# Fitting an antibody to a MarR family regulator

How does an antibody grip a surface where oily side chains sit among acids and bases? Covering the hydrophobic parts can strip water from nearby charges, which then need new partners. That is the problem at this largely helical site on a DNA-binding MarR family transcriptional regulator from Deinococcus. All structures here are models, and every effect on binding is computed from them, not measured.

Target sequence: MTSPPSSPPTQEQVGRFLASMWRFHRRLKQELDPLLTARHGIDARKFLILRAIQAGQQYPTLLSEHLQIPATLLSRYLDQLTKGGLIERRLDAQDSRRTCLSLTPAGQEVVRDTLDTVYSLTGARLTQLDPQILPALLGALELLTHEDPA

Starting antibody Fv: VH: QVHLVQSGSELKKPGASVKVSCKASGYDDDNYAFKWVRQAPGQGLEWMGWIVTSNGTPAYAQGFTGRFVFSLDTSVDTAFLEISSLKTEDTGIYYCATPGSLDSDEVTASYDLLAVWGRGTLVTVSS VL: QSVLTQPPSASGTPGQSVNISCSGSSSNIGSRSVYWYQQLPGTAPKLLIYRNDKRPSGVPDRFSGSKSDTSASLAISGLRSEDEADYYCATPGSNPVDDLFGGGTKLTVL

Computed backbone of the complex, before any changes:
């Protein structure tokens, strides 16, 4: 925000924002976690790894940095996902020192099915908003998550 | 290797209750699901629902949202199916299943559906 | 959710091949993996084919699965008398609470 209306937000307003964000996240997580387990046999961390690989994070070292997961823990998850047939590894054609990660067709199905569920659950909540509020909300969240220039 | 061991046959009268158990062993993960399937005499497989160990939240298929209750005792890795106010049409075999690992060290995701099955518990309801 | 449709019965003679079909829709078979279960008389179902065409360890290679558009097929070659069983196709439903089973096909080996 470059120019608040007349004064900075009150402590009560900041508290309401934080509590609402946590409540929204908690409620979505409460609905999603059982479905991930029952439907796909994975947890949220494994899902995030699959999403990141789908989005182009093909190298374990970059994936560790992107997801903020220690390398030894990530290696364990990647082994489990490989054994489960959701990802595959191959040597990088341009650098044989690296392995390249990709989703199998099964892994793509897991991500697609989970995203459909997340979009349905989240979409139902967003549909409660007046149509003009959603663009303003999205704009606000983009501003709040913008990184300052170095 | 994941194994599911179910309790033995039950013979009950209409109006009674029954509690079927399904004990899991061989899981390396604390988060897994018990899925329940019914098979009436001479009929096909009928999806009943699931319960997950992470928070004990059950989900029921349509038609199983009344007299059927899924529960857990995670201290012994055991799921329970309780059927109250038994009717003669509740007679059938009740299977527990899970999308767990296969015997060949293959790990399957839940989209592999029902990879491991218990042997089933026959519940007979007759007057 | 649409019910997966299987023929109620199929038959063949030892040594022949048989195919068991499973018809669905774009919201199930068309977009999701298909599974096949074998239920021998008096036993629990057993996973036979997963992820459309893959066999668990211990399942002979004479069992194979395939999928095209909104239909799936289980093929059994070199048919044997011990293959006499009920066969079910299955797939995750579009409703994440529900899995879908076909009605089952009783295979008779003559």
């Amino acid at each position: 925000m470059t120019s608040p209306p007349s004064s900075p937000p009150t402590q009560e307003q900041v508290g309401r924002f934080l509590a609402s964000m946590w409540r929204f996240h908690r409620r979505l997580k409460q609905e999603l976690d059982p479905l991930l387990t029952a439907r796909h046999g994975i947890d949220a961390r494994k899902f995030l790894i699959l999403r990141a690989i789908q989005a182009g994070q093909q190298y374990p070292t970059l994936l560790s940095e992107h997801l903020q997961i220690p390398a030894t823990l990530l290696s364990r998850y990647l082994d489990q996902l490989t054994k489960g047939g959701l990802i595959e590894r191959r040597l990088d054609a341009q650098d044989s020192r690296r392995t390249c990660l990709s989703l199998t067709p099964a892994g793509q199905e897991v991500v697609r099915d989970t995203l459909d569920t997340v979009y349905s659950l989240t979409g139902a909540r967003l549909t409660q908003l007046d149509p003009q509020i959603l663009p303003a909300l999205l704009g606000a969240l983009e501003l709040l998550t913008h990184e300052d220039p170095a | 290797q994941v194994h599911l061991v179910q309790s033995g046959s039950e013979l009950k009268k209409p109006g009674a209750s029954v509690k079927v158990s399904c004990k899991a062993s061989g899981y390396d993960d604390d988060n897994y699901a018990f899925k329940w399937v019914r098979q009436a005499p001479g009929q096909g497989l009928e999806w009943m629902g699931w319960i997950v160990t992470s928070n004990g939240t059950p989900a029921y298929a349509q038609g199983f949202t009344g007299r059927f209750v899924f529960s857990l005792d995670t201290s012994v890795d055991t799921a329970f199916l309780e059927i109250s106010s038994l009717k003669t049409e509740d007679t059938g075999i009740y299977y527990c299943a899970t999308p767990g690992s296969l015997d060949s060290d293959e790990v399957t995701a839940s989209y592999d559906l029902l990879a491991v099955w218990g042997r089933g518990t026959l519940v007979t309801v007759s007057s | 959710q649409s019910v997966l449709t299987q023929p109620p019965s199929a038959s063949g003679t030892p040594g022949q091949s048989v195919n068991i079909s499973c018809s669905g829709s774009s919201s199930n078979i068309g977009s999701r993996s298909v599974y096949w279960y074998q239920q021998l008389p008096g036993t629990a179902p057993k996973l036979l084919i997963y992820r459309n065409d893959k066999r668990p360890s211990g399942v002979p290679d004479r069992f194979s699965g395939s999928k095209s558009d909104t239909s799936a097929s289980l093929a059994i070659s070199g048919l044997r008398s011990e293959d006499e069983a009920d066969y079910y196709c299955a797939t995750p439903g579009s409703n994440p609470v529900d899995d879908l089973f076909g009605g089952g096909t009783k295979l008779t080996v003559l």

Numbering runs sequentially along each chain. Each design is built on, and compared with, the best so far, called the working design.

## 1. Heavy-chain p.Asp112Ser

With p.Asp112Ser in the third heavy-chain binding loop (CDR-H3), predicted binding is improved. Neither side chain holds a lasting contact with the target, so contacts do not explain the gain. Losing a negative charge may suit the loop or its surroundings. This becomes the working design.

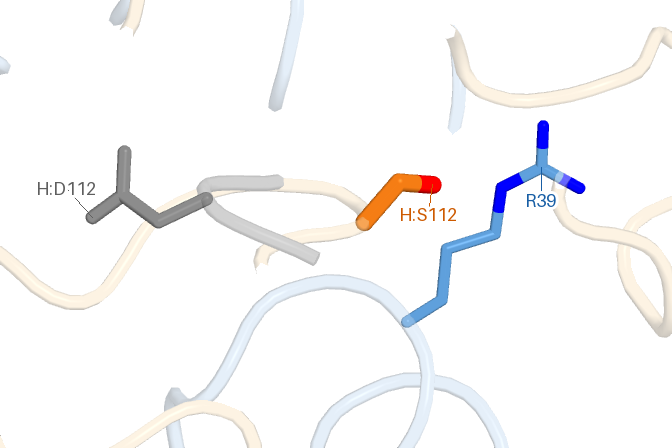
Heavy-chain p.Asp112Ser and target Arg39, with the old binder overlaid on the new pose, the old side chain gray, the new one orange and the target blue. In every panel, a dashed line is a polar contact in that particular model; the description keeps to bonds found in a majority of the models.

## 2. Heavy-chain p.Lys35Arg, light-chain p.Ser31Val

Pairing heavy-chain p.Lys35Arg with light-chain p.Ser31Val leaves predicted binding greatly reduced. In the working design, Lys35 in CDR-H1 hydrogen-bonds to the backbone of target Ala38, and the backbone of Ser31 in CDR-L1 bonds to target Arg112. The mutant cannot be placed reliably. Arginine's broader tip may not fit where lysine does, though the valine could also be responsible. Both are dropped.

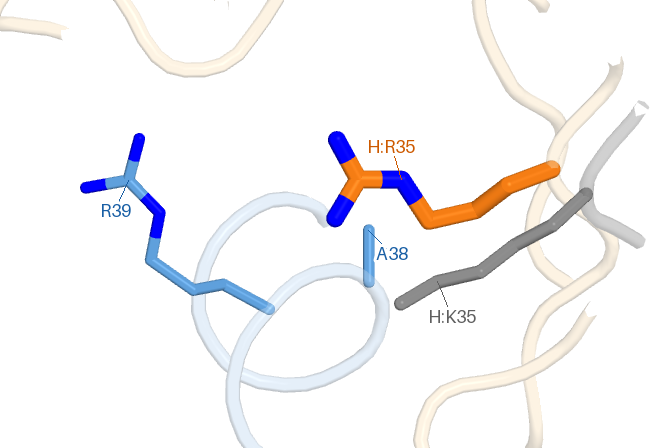
Heavy-chain p.Lys35Arg with target Ala38 and Arg39.

## 3. Heavy-chain p.Leu102Phe, light-chain p.Pro92Leu

Heavy-chain p.Leu102Phe and light-chain p.Pro92Leu together give improved predicted binding. In CDR-H3, Leu102 lies against target Lys46 and Gln80, whereas phenylalanine keeps Lys46 and reaches the hydrophobic Ile42, Leu81 and Leu86. In CDR-L3, Pro92 only grazes target Arg39, while leucine rests against it. Better nonpolar packing at either spot could outweigh the lost contact between heavy-chain Tyr111 and target His40. Both mutations are kept.

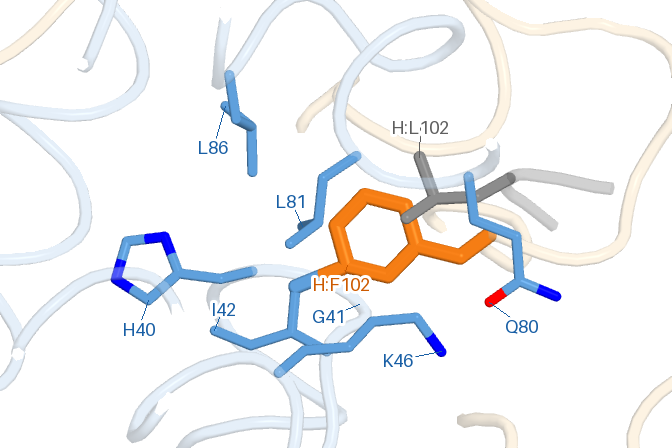
Heavy-chain p.Leu102Phe with target Ile42, Lys46, Gln80, Leu81 and Leu86.

## 4. Heavy-chain p.Ala33Leu, p.Asn55Ser and p.Phe102Trp, light-chain p.Ser33Leu

When heavy-chain p.Ala33Leu, p.Asn55Ser and p.Phe102Trp join light-chain p.Ser33Leu, predicted binding is sharply reduced, and no dependable complex emerges. Ala33 sits against target Thr37 and Ala38, and Phe102 against the hydrophobic patch, so larger residues may crowd either place. Leucine also lacks the hydroxyl that light-chain Ser33 offers target Glu109. Asn55 has just a glancing contact with target Gln30 and Pro34 to lose. The whole set is discarded.

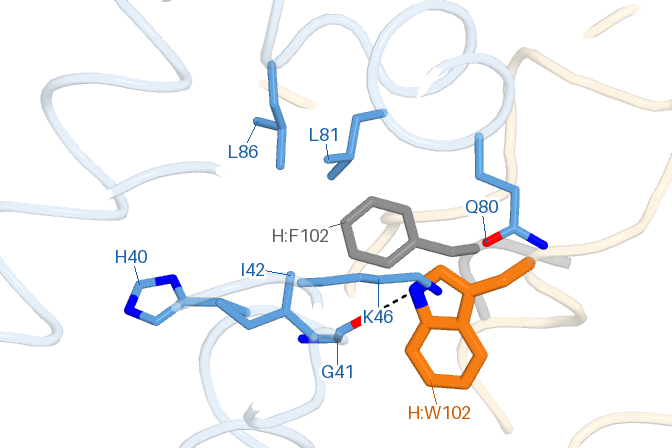
Heavy-chain p.Phe102Trp with target Ile42, Lys46, Leu81 and Leu86.

## 5. Light-chain p.Ser33Gly and p.Leu92Thr

The light-chain mutations p.Ser33Gly and p.Leu92Thr leave predicted binding much reduced, with the antibody's position uncertain. Ser33 bonds to target Glu109 through both backbone and side chain, and glycine removes the hydroxyl while loosening the loop. Threonine offers target Arg39 less nonpolar surface than Leu92 does. Either loss could matter, and neither mutation is retained.

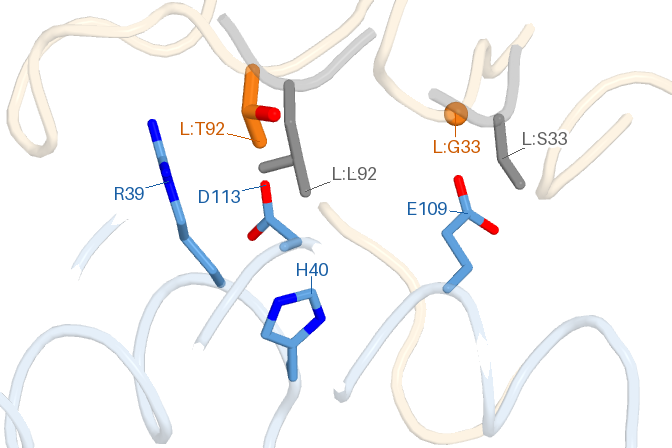
Light-chain p.Leu92Thr and p.Ser33Gly with target Arg39 and Glu109.

## 6. Heavy-chain p.Trp50Ile and p.Phe102Tyr

Combine heavy-chain p.Trp50Ile with p.Phe102Tyr, and predicted binding is severely reduced. Trp50 in CDR-H2 spreads over target Pro34, Leu35 and Ala38, a stretch that isoleucine is probably too small to cover. Tyrosine at 102 might push a hydroxyl into hydrophobic surroundings. Without a trustworthy model of the mutant complex, both ideas remain guesses. The working design stands.

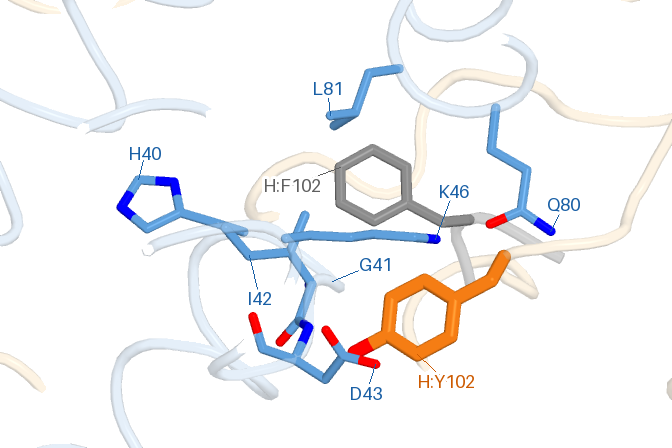
Heavy-chain p.Phe102Tyr with target Ile42, Lys46 and Leu81.

## 7. Heavy-chain p.Val107Ser, p.Ala109Gly and p.Tyr111Leu, light-chain p.Arg32Tyr

With heavy-chain p.Val107Ser, p.Ala109Gly and p.Tyr111Leu plus light-chain p.Arg32Tyr, predicted binding is reduced. Arg32 forms a salt bridge to target Asp113 but sits near the like-charged Arg39. Tyrosine instead lies against target Arg39 and Asp116 and bonds to Ser120. In CDR-H3, Leu111 meets target Gly41, Ile42, Leu86 and Val110, where Tyr111 has no stable contact. Position 107 stays marginal, and 109 stays out of contact.

The antibody also shifts. It gains hydrogen bonds elsewhere but loses those from light-chain Ser33 to target Glu109 and heavy-chain Asp103 to target Gln80. That trade, or a floppier loop with glycine, may explain the decline. The set is left behind.

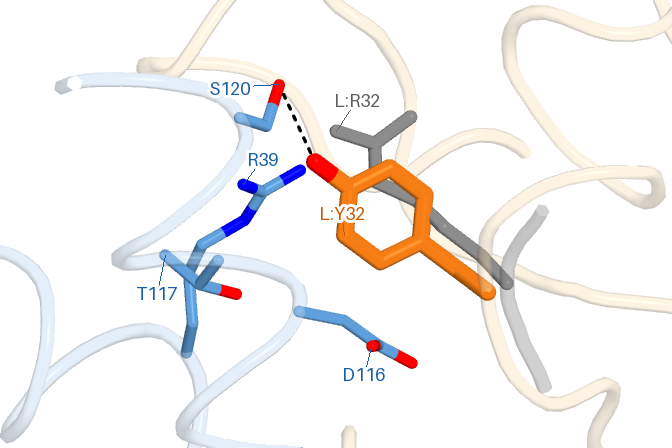
Light-chain p.Arg32Tyr with target Arg39, Asp116 and Ser120, the old binder overlaid on the new pose.

## 8. Heavy-chain p.Phe102Leu, light-chain p.Arg32Tyr

Heavy-chain p.Phe102Leu alongside light-chain p.Arg32Tyr yields improved predicted binding. Tyr32 gives up the salt bridge to target Asp113, but hydrogen-bonds to Arg39 and leans on Asp116, plausibly replacing repulsion with attraction. Leu102 leaves the hydrophobic patch and only brushes target Lys83 and Gly84.

The antibody shifts here too, bringing heavy-chain Asn31 to target Asp43 and heavy-chain Pro99 to target Gly41, while the Ser33 backbone bond and the Asp103 bond again disappear. Those losses alone therefore seem not to explain design 7. Both mutations go forward.

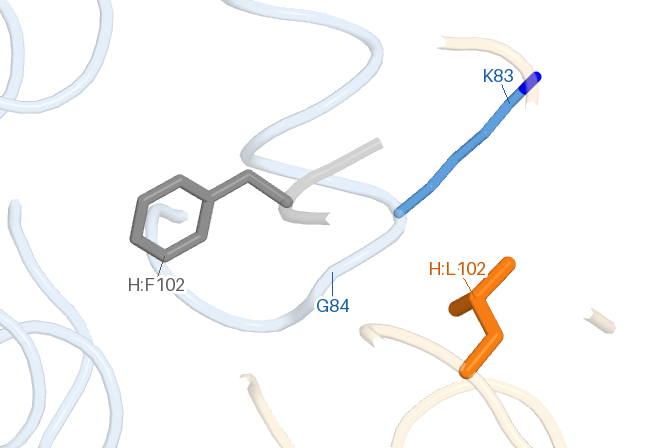
Heavy-chain p.Phe102Leu with target Lys83 and Gly84, the old binder overlaid on the new pose.

## 9. Heavy-chain p.Asp29Gln and p.Tyr32Thr, light-chain p.Arg51Asn

After heavy-chain p.Asp29Gln and p.Tyr32Thr and light-chain p.Arg51Asn, predicted binding is greatly reduced, and the binding mode is unresolved. Neutral amides cannot replace the salt bridges from Asp29 to target Lys46 and from Arg51, in CDR-L2, to target Asp113. That probably costs more than is saved by easing the repulsion between Asp29 and target Asp43. Heavy-chain Tyr32 only skims target Thr37, though it may support its loop. None is kept.

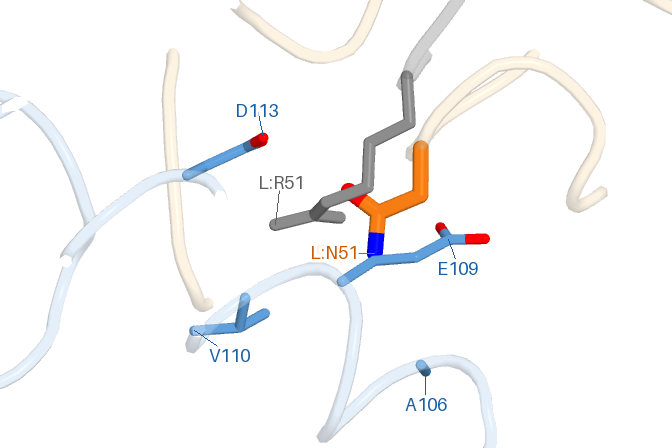
Light-chain p.Arg51Asn with target Ala106, Glu109 and Asp113.

## 10. Heavy-chain p.Val107Thr, light-chain p.Tyr32Glu and p.Gly93Trp

For heavy-chain p.Val107Thr with light-chain p.Tyr32Glu and p.Gly93Trp, predicted binding is strongly reduced. Glutamate might seem a natural partner for target Arg39, yet it hardly reaches it and loses tyrosine's contact with Asp116, perhaps through repulsion. Thr107 gives up valine's contacts with target Gly84 and Gly85. Trp93 preserves the backbone bond to Arg39, but the one from nearby light-chain Asn95 goes, hinting at a disturbed loop. The working design stays.

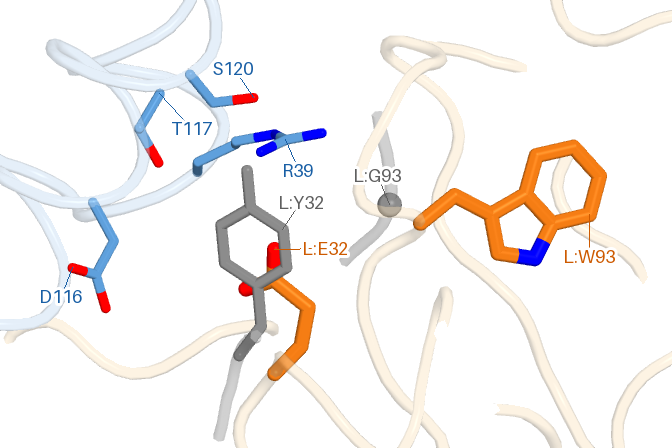
Light-chain p.Tyr32Glu and p.Gly93Trp with target Arg39 and Asp116.

## 11. Heavy-chain p.Pro99Arg and p.Leu102Phe, light-chain p.Pro96Phe and p.Val97Tyr

Adding heavy-chain p.Pro99Arg and p.Leu102Phe and light-chain p.Pro96Phe and p.Val97Tyr, we find that predicted binding is improved. In CDR-L3, Pro96 meets only target Leu35, while phenylalanine also covers Arg39, Thr117, Ser120 and Leu121. Tyr97 reaches Leu35, which valine does not. Arg99 trades proline's contact with target Gly41 for a bond to the Arg39 backbone and contact with Arg39 and His40.

Phe102 finds no persistent partner this time, so the added aromatic coverage in CDR-L3 and the arginine's bond are likelier contributors. All are carried forward.

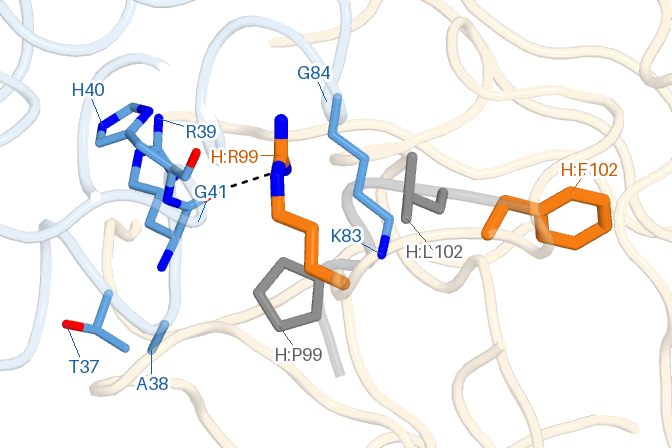
Heavy-chain p.Pro99Arg and p.Leu102Phe with target Arg39, His40, Gly41, Lys83 and Gly84.

## 12. Heavy-chain p.Arg99Gly, light-chain p.Phe96Pro

Under heavy-chain p.Arg99Gly and light-chain p.Phe96Pro, predicted binding is much reduced. Glycine loses arginine's hold on target Arg39 and His40. Proline keeps target Leu35 and Arg39, even adding a backbone bond to the latter, but uncovers Thr117, Ser120 and Leu121. This suggests that at least one of the two larger side chains matters, and both stay.

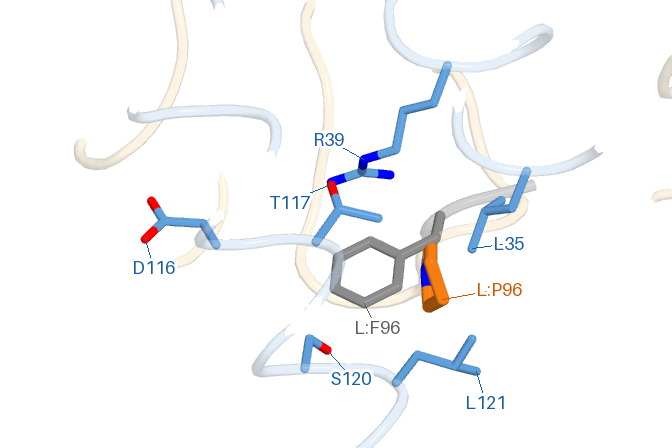
Light-chain p.Phe96Pro with target Leu35, Arg39, Thr117, Ser120 and Leu121.

## 13. Heavy-chain p.Asp28Asn and p.Lys35Leu

Heavy-chain p.Asp28Asn with p.Lys35Leu leaves predicted binding sharply reduced. Asp28 only grazes target Arg76 and Gln80, and asparagine drifts out of contact. Leucine cannot make Lys35's bond to the target Ala38 backbone and loses touch with that residue altogether, while hydrogen bonds rearrange elsewhere. Together with design 2, this suggests a need for lysine's slim, amine-tipped side chain, though neither design isolates it. Both mutations are set aside.

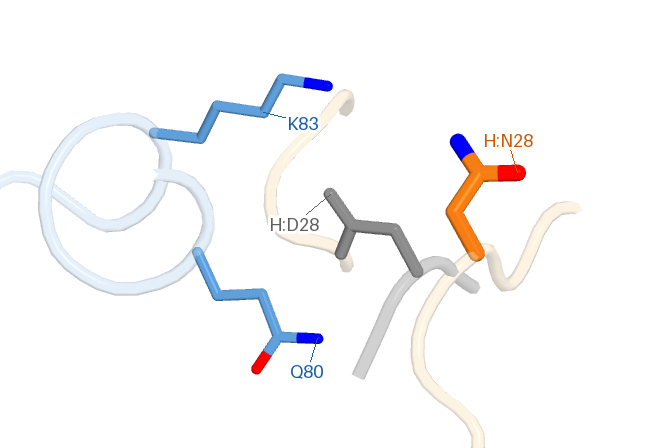
Heavy-chain p.Asp28Asn with target Gln80 and Lys83.

## 14. Heavy-chain p.Val107Ser and p.Tyr111Leu, light-chain p.Ser31Arg

With heavy-chain p.Val107Ser and p.Tyr111Leu and light-chain p.Ser31Arg, predicted binding is improved. Ser31 has no firm contact at this stage, whereas arginine forms a salt bridge with target Asp116 and a backbone bond to Arg112. Ser107 loses valine's contact with target Lys83, and Leu111 keeps Gly84 but not tyrosine's Gly41 and Leu86. Heavy-chain Thr108 now meets target Gly85, and heavy-chain Arg99 moves its bond to the target Gly41 backbone.

The salt bridge is a plausible source of the gain. The same heavy-chain mutations appear in design 7, so their effect may be neutral or depend on context. All three are kept.

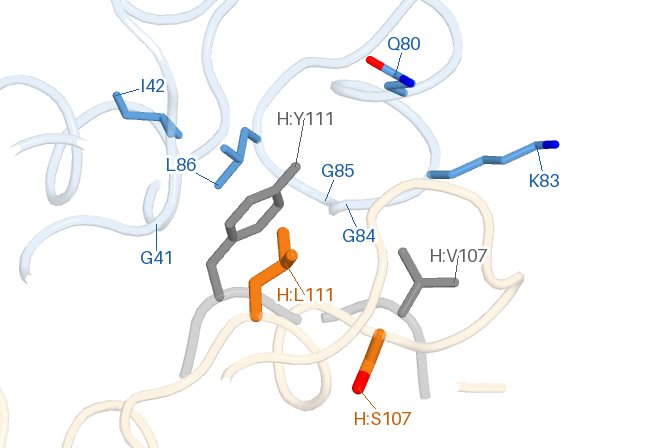
Heavy-chain p.Tyr111Leu and p.Val107Ser with target Gly41, Lys83, Gly84 and Leu86.

## What this target wants

Design 14 is the best overall, with a confidently modelled interface and predicted binding greatly improved over the start.

Final antibody Fv: VH: QVHLVQSGSELKKPGASVKVSCKASGYDDDNYAFKWVRQAPGQGLEWMGWIVTSNGTPAYAQGFTGRFVFSLDTSVDTAFLEISSLKTEDTGIYYCATRGSFDSDESTASLSLLAVWGRGTLVTVSS VL: QSVLTQPPSASGTPGQSVNISCSGSSSNIGRYSVYWYQQLPGTAPKLLIYRNDKRPSGVPDRFSGSKSDTSASLAISGLRSEDEADYYCATLGSNFYDDLFGGGTKLTVL

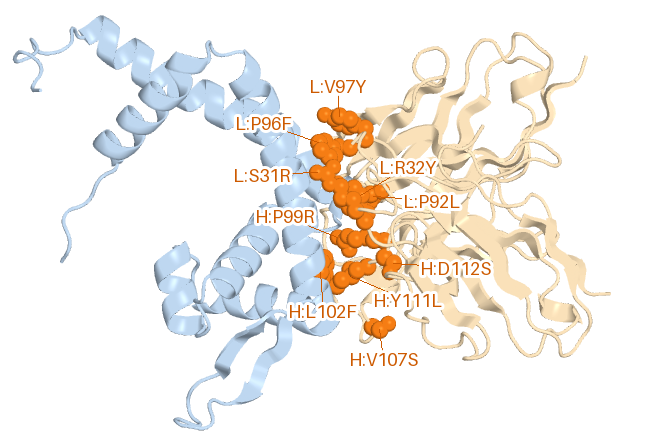
The final complex, with the target pale blue, the binder pale orange and side chains that differ from the start as orange spheres.

The predictions favor aromatic cover for the target's Pro34 to Arg39 stretch, supplied by heavy-chain Trp50 and light-chain Phe96 and Tyr97, with Phe96 extending to target Leu121. They favor a small heavy-chain Ala33 against target Ala38, and long hydrogen-bond donors, heavy-chain Lys35 and Arg99, for the backbone at target Ala38 and Gly41. Target Arg39 suits neutral partners such as light-chain Tyr32 and Leu92.

The target's acidic Glu109, Asp113 and Asp116 are best met by basic or hydroxyl-bearing residues, here light-chain Arg31, Tyr32, Ser33 and Arg51. Target Lys46 pairs with heavy-chain Asp29. Heavy-chain 102 accepts phenylalanine or leucine, depending on the pose.

Most mutations come in groups, so the cautions are inferences. The predictions disfavor replacing heavy-chain Lys35, shrinking heavy-chain Trp50 or light-chain Phe96, and enlarging heavy-chain Ala33 or Phe102. They also argue against an acid at light-chain 32, removing the hydroxyl of light-chain Ser33, and giving up salt bridges without a replacement contact.